Q: How does a binder grip a site that mixes exposed tryptophans and leucines with glutamates and a glycine-rich loop? The target is uridine kinase from Flaviflexus, and the binder is a nanobody.

Target: MKRTLANRIADLAPRPAIVTIDGLSGAGKTFLGEALVRELAAGGLHSLLLEVELWAHGWSDLTGAVDRVRRVVADLQEGSATTRTWNWWTESEEPPIVLHPRPVIIVVGCGAGQIPSHLSIWIDADEELRASRVSARDPYDWSEHWDEWARQEQRLLTQWDARAQADVRLTASPSGDLTASCEKSLGE

Starting nanobody: DVQLVESGGGSVQAGGSLRLSCAASGRTESIVRMAWFRQAPGKEREFVVAILFRYDSTSYADSVKGRFTISVDNAKDTVYLQMNSLKPEDTAVYYCAAHGYSDHFGGLYLYWGLGTQVTVSS

The two are predicted to dock like this:
């Protein structure tokens, strides 16, 4: 599956090629994104991985993070982008960084599918798998952050149903294996 | 899980140099950013420097620019902080921190070392 997706990405004509990986919390988005970076690099195609949550100004700012990353992607299509990520330790913005384009830009994270792309991927995870991950939490209760984050995830999907509109939908198994559950036509 | 162990702290006179190390172990492939923070007695913890592995980029607090340099070994599991032209106001406990992304807890992890003392005498 990952090699097949990497080949599809490599065949995209526009450069930089914009790829998004979206899904609900616990779906495996970053794992897939990192795997695709490695597969593309093995074929000589360099990519830049952007993680939406690095631009969120805390647990209530998912919409803001999506907006900031949308702008970073737009700027990278014009050249370089100057941006600031969020320091979750100090709850403040980092000093500015300069990001340089690569032939492929992969955006991962909750809400990534809201960003215009050449290929959009959604990962479904079984309700029982997601529930199992939640029930296996450490002794600190983070549940108040989960509800707040989940409300924002639903708000984004109400604005644009990234799951329904995805070019590729994948389902994650408990072992982490990915299978295609739905994908748009490859040009019938 | 990521575990961080700092070393290299000590005492030095003003104008001197020290080199701190932070060794990371465990699920280090998930680390997005590593940073140094410091905390002087009776003061709030303050940001010193960070390196974003994925973006090959560094950012420094204004108070240390030009004097401190962060670097990484080739395996990216150890970061160093070269501290030159040290001043008494650099006296603090220096902490290594790591920020890793995953889909757990909304995709964020926060890890800290136990700290290493740096004392700069006039």
């Amino acid at each position: 599956m990952k090699r097949t997706l990497a080949n599809r990405i490599a065949d995209l004509a526009p450069r930089p090629a914009i790829v998004t990986i979206d899904g609900l919390s616990g779906a495996g988005k970053t794992f897939l994104g990192e795997a695709l970076v490695r597969e593309l690099a093995a074929g000589g195609l360099h990519s830049l991985l952007l993680e939406v949550e690095l631009w969120a100004h805390g647990w209530s700012d998912l919409t803001g993070a999506v907006d900031r990353v949308r702008r970073v992607v737009a700027d990278l299509q014009e050249g370089s982008a100057t941006t600031r990520t969020w320091n979750w330790w100090t709850e403040s913005e980092e000093p500015p960084i300069v990001l340089h384009p690569r032939p492929v830009i992969i955006v991962v994270g909750c809400g990534a599918g809201q960003i215009p792309s050449h290929l959009s991927i959604w990962i479904d995870a079984d309700e029982e798998l997601r529930a199992s991950r939640v029930s296996a939490r450490d002794p600190y209760d983070w549940s108040e952050h989960w509800d707040e984050w989940a409300r924002q995830e639903q708000r984004l999907l109400t604005q644009w149903d990234a799951r329904a509109q995805a070019d590729v939908r994948l389902t994650a198994s408990p072992s982490g294996d990915l299978t295609a559950s739905c994908e748009k036509s490859l040009g019938e | 899980d990521v575990q961080l162990v700092e070393s290299g702290g000590g005492s030095v006179q003003a104008g001197g140099s020290l080199r701190l190390s932070c060794a990371a172990s465990g699920r280090t492939e998930s680390i997005v950013r590593m940073a140094w923070f410091r905390q002087a007695p009776g003061k709030e913890r303050e940001f010193v420097v960070a390196i974003l592995f994925r973006y090959d980029s560094t950012s420094y607090a204004d108070s240390v620019k030009g004097r401190f340099t962060i670097s990484v070994d080739n395996a990216k599991d150890t970061v160093y902080l070269q501290m030159n032209s040290l001043k008494p106001e650099d006296t603090a406990v220096y902490y290594c921190a790591a920020h890793g992304y995953s889909d757990h807890f909304g995709g964020l992890y926060l890890y800290w070392g136990l700290g290493t003392q740096v004392t700069v005498s006039s």

A: It has to cover greasy surfaces without leaving buried polar groups unpaired. All structures and outcomes here are computed, and none has been tested experimentally. Numbering runs sequentially along each chain, with no antibody scheme. Replacements are always in the binder, and each variant is compared with the baseline, the best design so far.

Q: True or false: R33→S + S59→G changes predicted binding very little.

A: False; predicted binding deteriorates. In CDR1, R33 hydrogen-bonds to target T85 and the W86 backbone, rests against W89 and forms a salt bridge with E94. Serine only grazes W89. In CDR2, glycine gives up most of S59's contact with target P95. Either loss could be responsible.

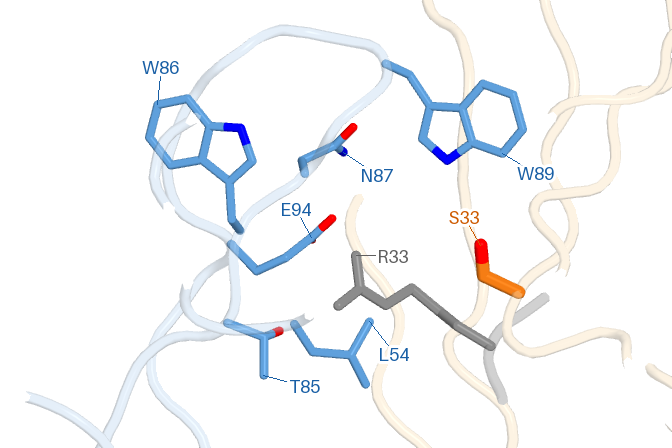
R33→S near target T85, W86, W89 and E94, with the old side chain gray, the new one orange and target residues blue. In every panel, a dashed line is a polar contact in that particular model; the text goes by what most predictions agree on, which may be fewer bonds.

Q: What's the verdict on Y55→A + H104→D?

A: Very unfavourable, with much weaker predicted binding and no reliable placement on the target. Y55 in CDR2 lies against target L48, L50, W55 and L99 and hydrogen-bonds to the L49 backbone. Alanine is probably too small for that hydrophobic patch, though the new charge at 104 in CDR3, where histidine only brushes the target, may contribute.

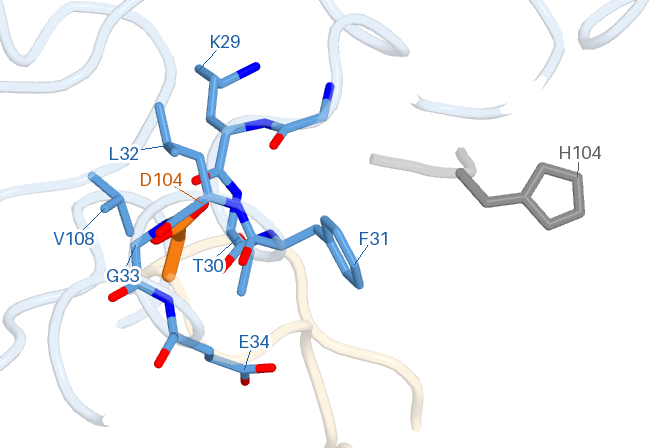
H104→D overlaid on the baseline pose, with target G28, K29, T30 and E34.

Q: In which direction does R54→P + S57→W + L108→F push predicted binding?

A: Sharply downward, and the complex becomes uncertain. Proline cannot reproduce R54's salt bridge with target E34, and it constrains the CDR2 backbone. The other replacements add bulk near target I97 and W88. Their separate effects are unknown.

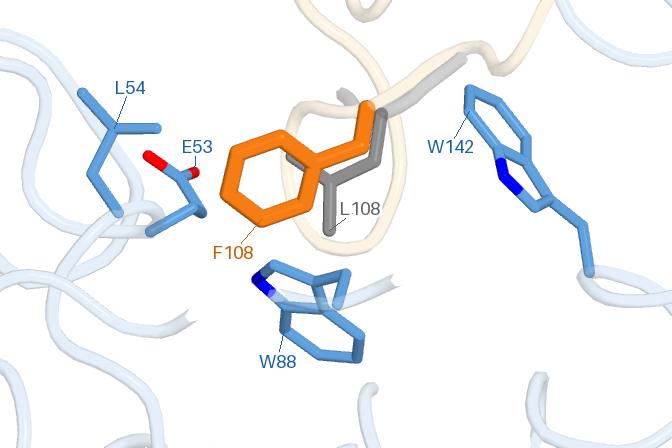
L108→F with target E53, L54, W88 and W142.

Q: True or false: R33→Y + H99→E leaves predicted binding about where it is.

A: True. Tyrosine keeps the contacts with target W86 and W89 and reaches E94 through a hydrogen bond instead of a salt bridge. E99 in CDR3 still touches target W89 but loses W88. Arginine seems dispensable at 33, but the baseline stays.

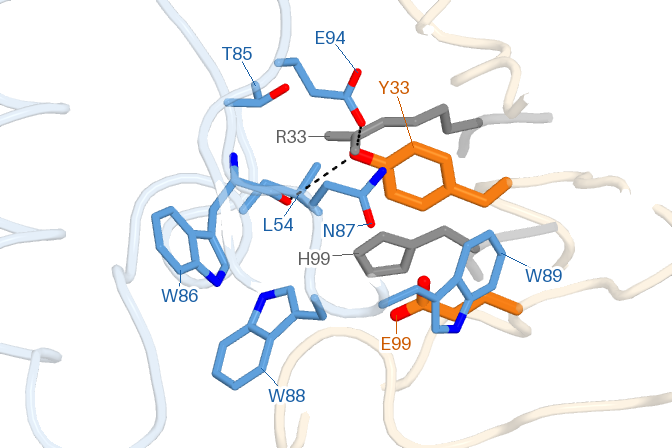
R33→Y + H99→E with target W86, W88, W89 and E94.

Q: What's the verdict on Y55→K + S57→T + D103→N?

A: Strongly unfavourable in the prediction, with no dependable binding position. Lysine brings a charge to the hydrophobic patch. D103 in CDR3 binds the backbone of target G26, G28 and K29 and pairs with K29's charge, which neutral asparagine cannot match. Both look costlier than the modest change at 57.

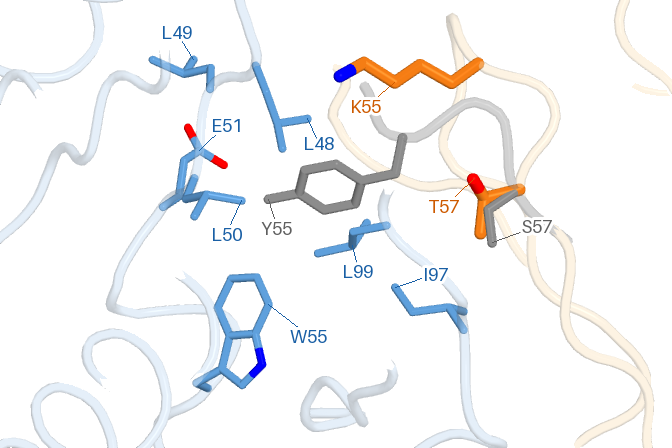
Y55→K + S57→T overlaid on the baseline pose, with target L48, L50, W55, I97 and L99.

Q: Which way does L52→I + Y55→R + F105→W move predicted binding?

A: Far downward, again without a trustworthy complex. L52 only skims target T85, so the likelier causes are a charged arginine replacing the ring at 55 or a larger ring at 105, where phenylalanine meets target W142 and W146.

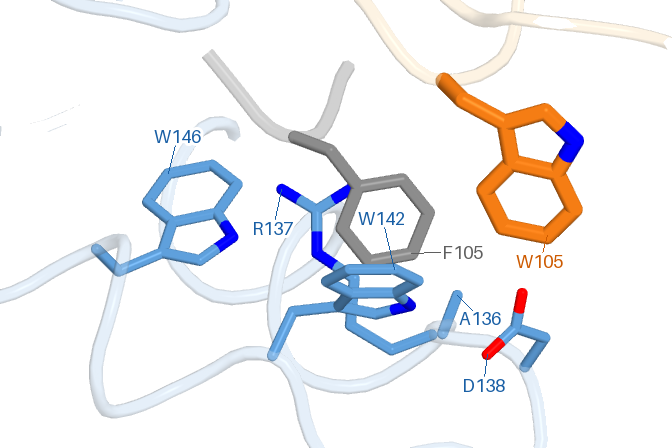
F105→W overlaid on the baseline pose, with target R137, D138, W142 and W146.

Q: True or false: R54→F + Y55→N + S57→F makes little difference to predicted binding.

A: False; it is predicted to weaken, and the binder's placement is unresolved. Position 54 loses the charge that pairs with target E34, and 55 becomes small and polar. A new ring at 57, near target I97, apparently does not compensate.

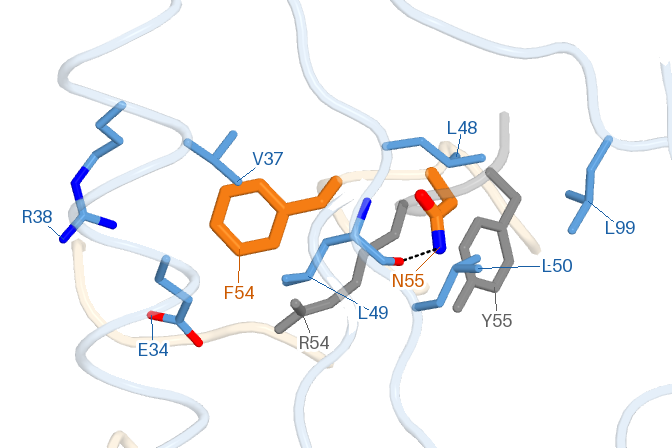
R54→F + Y55→N with target E34, L48, L49, L50 and L99.

Q: What's the verdict on R54→K + Y55→F?

A: Neutral. Predicted binding is essentially unchanged, so the baseline stays. Lysine forms a salt bridge with target E51 instead of E34. Phenylalanine loses the hydrogen bond to target L49 but sits against L50, W55, I97 and L99. This suggests that the charge at 54 and the ring at 55 matter more than the hydroxyl.

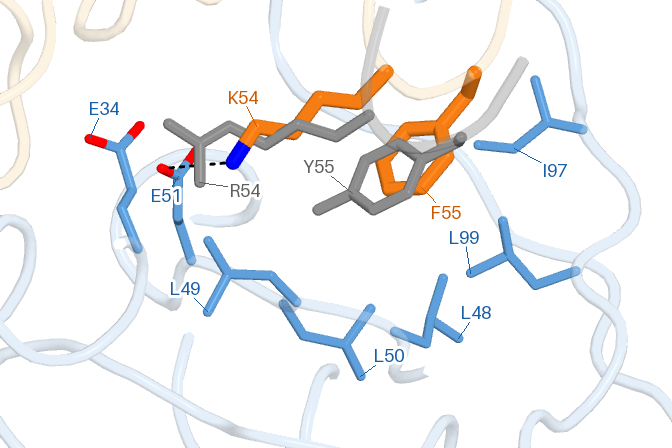
R54→K + Y55→F with target E34, L50, E51, I97 and L99.

Q: In which direction does E29→K + R54→F push predicted binding?

A: Downward. Binder position 29 hardly reaches target E34 with either charge. F54 still touches target E34 and L49, but the salt bridge is gone. The binder shifts, drawing its R33 and A35 off target W89. A positive charge at 54 may help hold it in register.

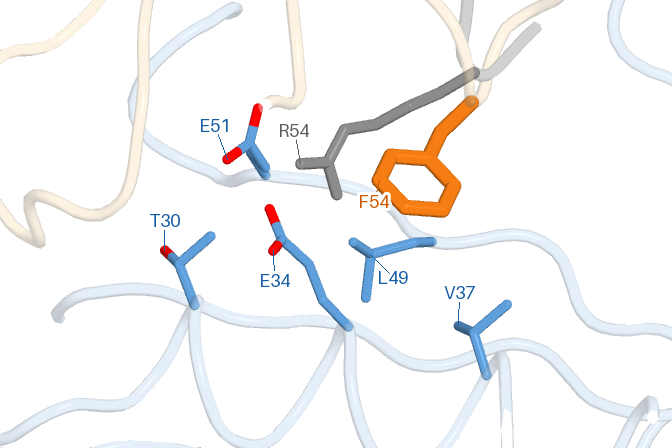
R54→F with target E34, L49 and E51.

Q: True or false: Y101→K + L110→N changes predicted binding very little.

A: False; predicted binding improves, and this variant becomes the baseline. In CDR3, lysine keeps tyrosine's contact with target T30, while asparagine gives up leucine's contact with W89. Binder L52 settles against target T85. These contacts explain little, though lysine may suit the nearby target glutamates.

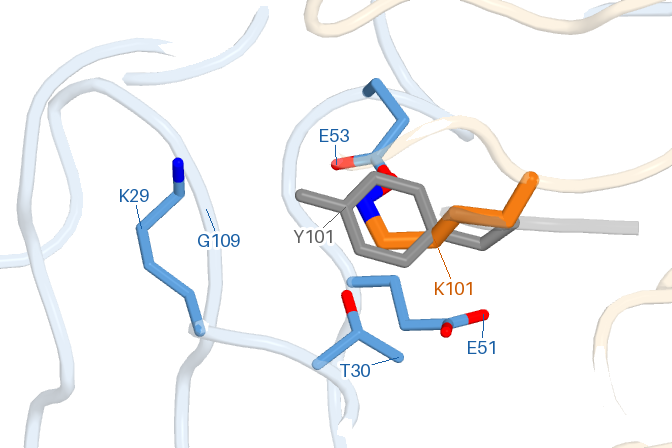
Y101→K with target K29, T30, E51 and E53.

Q: What's the verdict on R33→A + Y55→F + H104→G?

A: Highly favourable: predicted binding improves greatly, and all three replacements carry forward. Alanine drops arginine's hydrogen bonds but still touches target W89, which binder N110 now hydrogen-bonds to. F55 loses the bond to target L49, keeps the hydrophobic patch and adds T85. Where histidine made only glancing contacts, G104's backbone hydrogen-bonds to target W149. Smaller side chains may let the loops seat better, but no single replacement can take the credit.

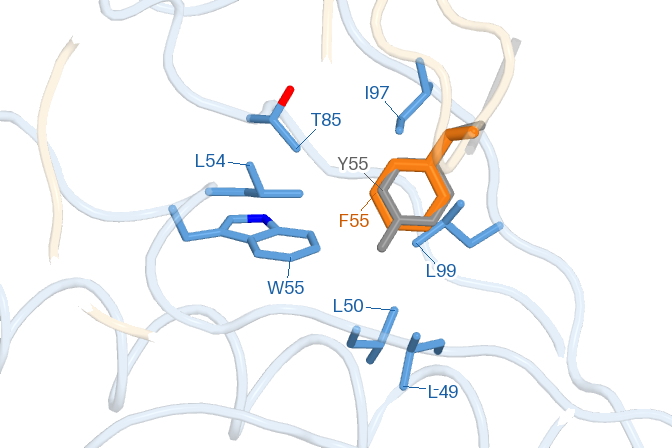
Y55→F with target L50, W55, T85, I97 and L99.

Q: Which way does F105→I + G106→S move predicted binding?

A: Downward. F105 lies among target S25, V134, W142, W146 and W149. Isoleucine gains W59 but loses V134 and W146. Serine adds contact with target E53, while binder D103 loses a backbone hydrogen bond to target K29. A shorter, branched side chain at 105 may fit this pocket less well.

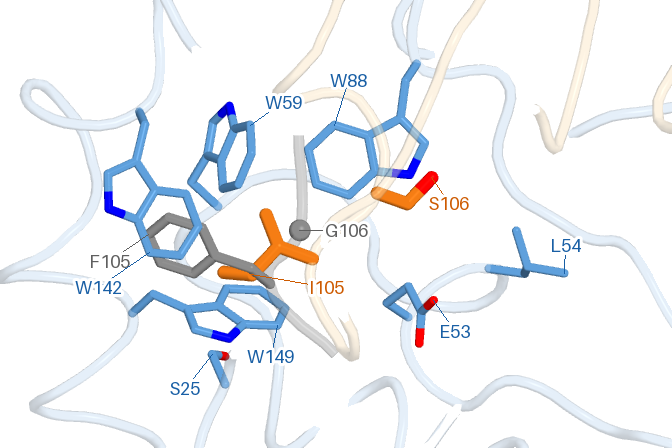
F105→I + G106→S with target S25, E53, W59, W142 and W149.

Q: True or false: G106→I + Y109→E leaves predicted binding much the same.

A: False; it is predicted to strengthen, giving a new baseline. Isoleucine rests against target E53 and W88, which glycine scarcely reaches, and binder K101 gains a backbone hydrogen bond to target R137. These gains may outweigh the losses: E109 abandons tyrosine's contacts with target D138, Y140 and W142, and binder D103 loses a backbone bond to target K29.

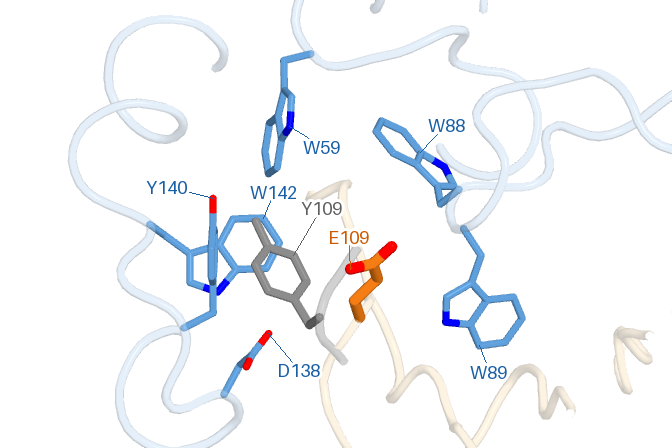
Y109→E with target D138, Y140 and W142.

Q: What's the verdict on F55→W + S102→E + I106→V?

A: Very unfavourable, with much weaker predicted binding. Tryptophan stays on the patch but trades target L50 for L54. Glutamate loses S102's hydrogen bond to target E53 and may be repelled by that acid. Valine loses contact with target E53 and W88, and binder K101 switches its salt bridge from target E34 to E53. The cause cannot be narrowed to one replacement.

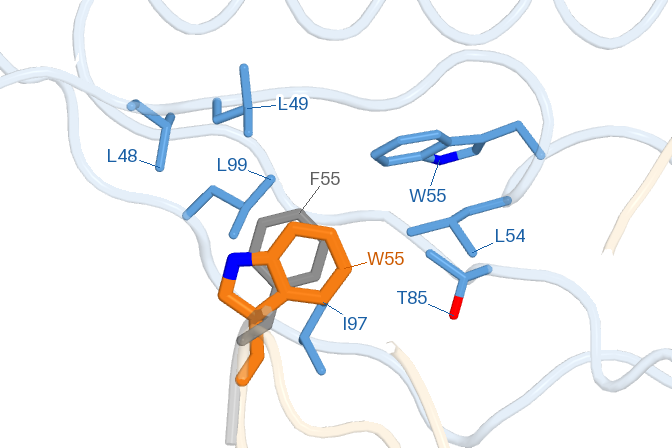
F55→W with target L54, W55, T85, I97 and L99.

Q: In which direction does S57→R + A98→S push predicted binding?

A: Steeply downward. Arginine gains a salt bridge with target E94 and contact with I97, while position 98 remains marginal to target W89. Binder K101 loses its backbone bond to target R137, but the contacts do not account for so large a drop.

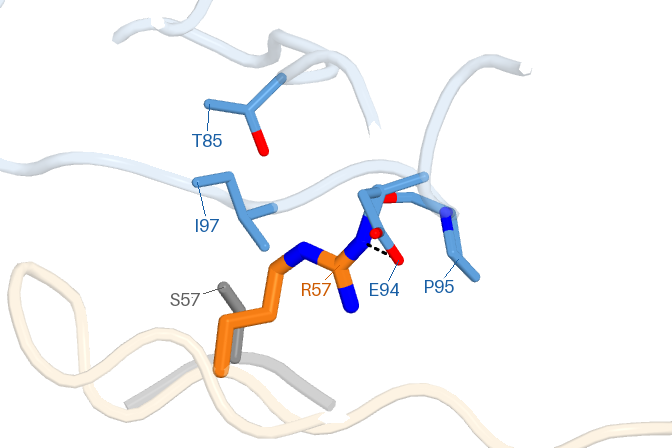
S57→R with target E94, P95 and I97.

Q: True or false: A33→Y + F105→P + I106→P changes predicted binding very little.

A: False; predicted binding deteriorates. Tyrosine adds a hydrogen bond to the target's W86 backbone. P105 leaves target S25, V134 and W146 for W59, W88 and W149, and P106 keeps only W88. Binder K101 loses its links to target E34 and R137, and G104 its bond to W149. Consecutive prolines plausibly distort CDR3.

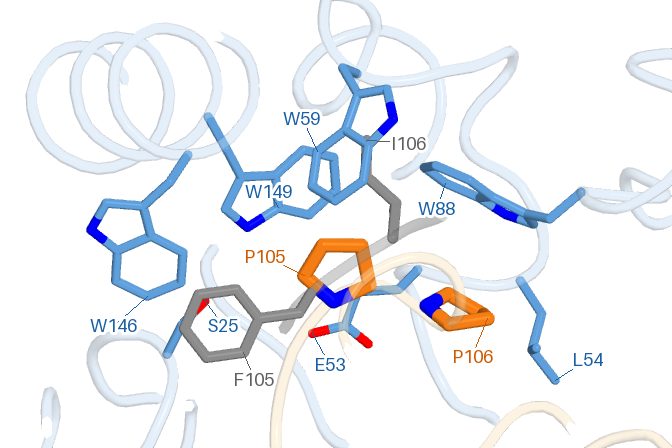
F105→P + I106→P with target S25, E53, W59, W88, W146 and W149.

Q: What's the verdict on F105→M + I106→V?

A: Neutral. Predicted binding holds about level, and the baseline stays. Flexible methionine keeps target S25 and W146, exchanging V134 for W59 and W149. Valine keeps target E53 and W88. Both positions seem to tolerate some hydrophobic alternatives.

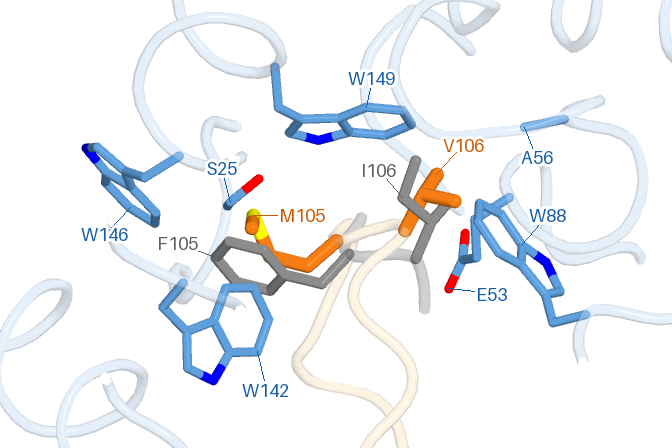
F105→M + I106→V with target S25, E53, W88, W146 and W149.

Q: Which design is best overall?

A: The one carrying R33→A + Y55→F + Y101→K + H104→G + G106→I + Y109→E + L110→N. It is predicted to bind far better than the start, with a confidently modelled interface.

Final nanobody: DVQLVESGGGSVQAGGSLRLSCAASGRTESIVAMAWFRQAPGKEREFVVAILFRFDSTSYADSVKGRFTISVDNAKDTVYLQMNSLKPEDTAVYYCAAHGKSDGFIGLENYWGLGTQVTVSS

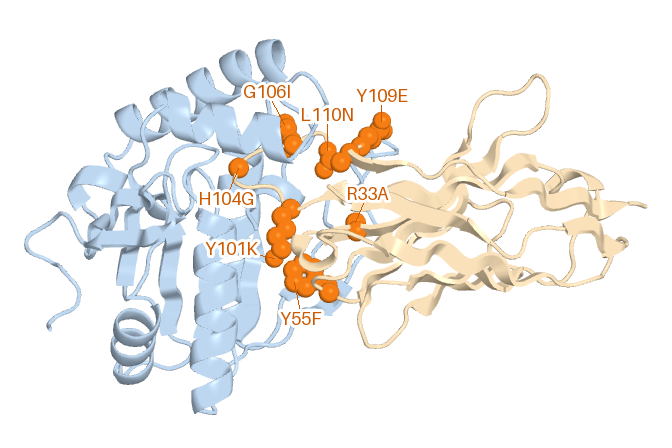
The final complex, with the target pale blue, the binder pale orange and side chains that differ from the start as orange spheres.

Q: What does this target want from a binder?

A: In CDR2, the predictions favour phenylalanine or tyrosine at 55, against target L50, W55, I97 and L99, beside a positive charge at 54 for target E34 or E51. Target W89 is covered by binder A33, A35, F37, A50, A97 and H99, with no apparent need for arginine at 33.

In CDR3, the favoured design pairs K101 with target E34, S102 with target E53, and D103 with the backbone of the target's G26 to T30 loop and K29's charge. Glycine at 104 bonds to target W149. Position 105 suits phenylalanine or methionine against target W146, and 106 suits isoleucine or valine against target W88.

The predictions argue against small, polar or charged residues at 55, removing the charge at 54, enlarging 57, an acid at 102, and prolines at 105 and 106. These preferences are inferences, because every variant combines replacements.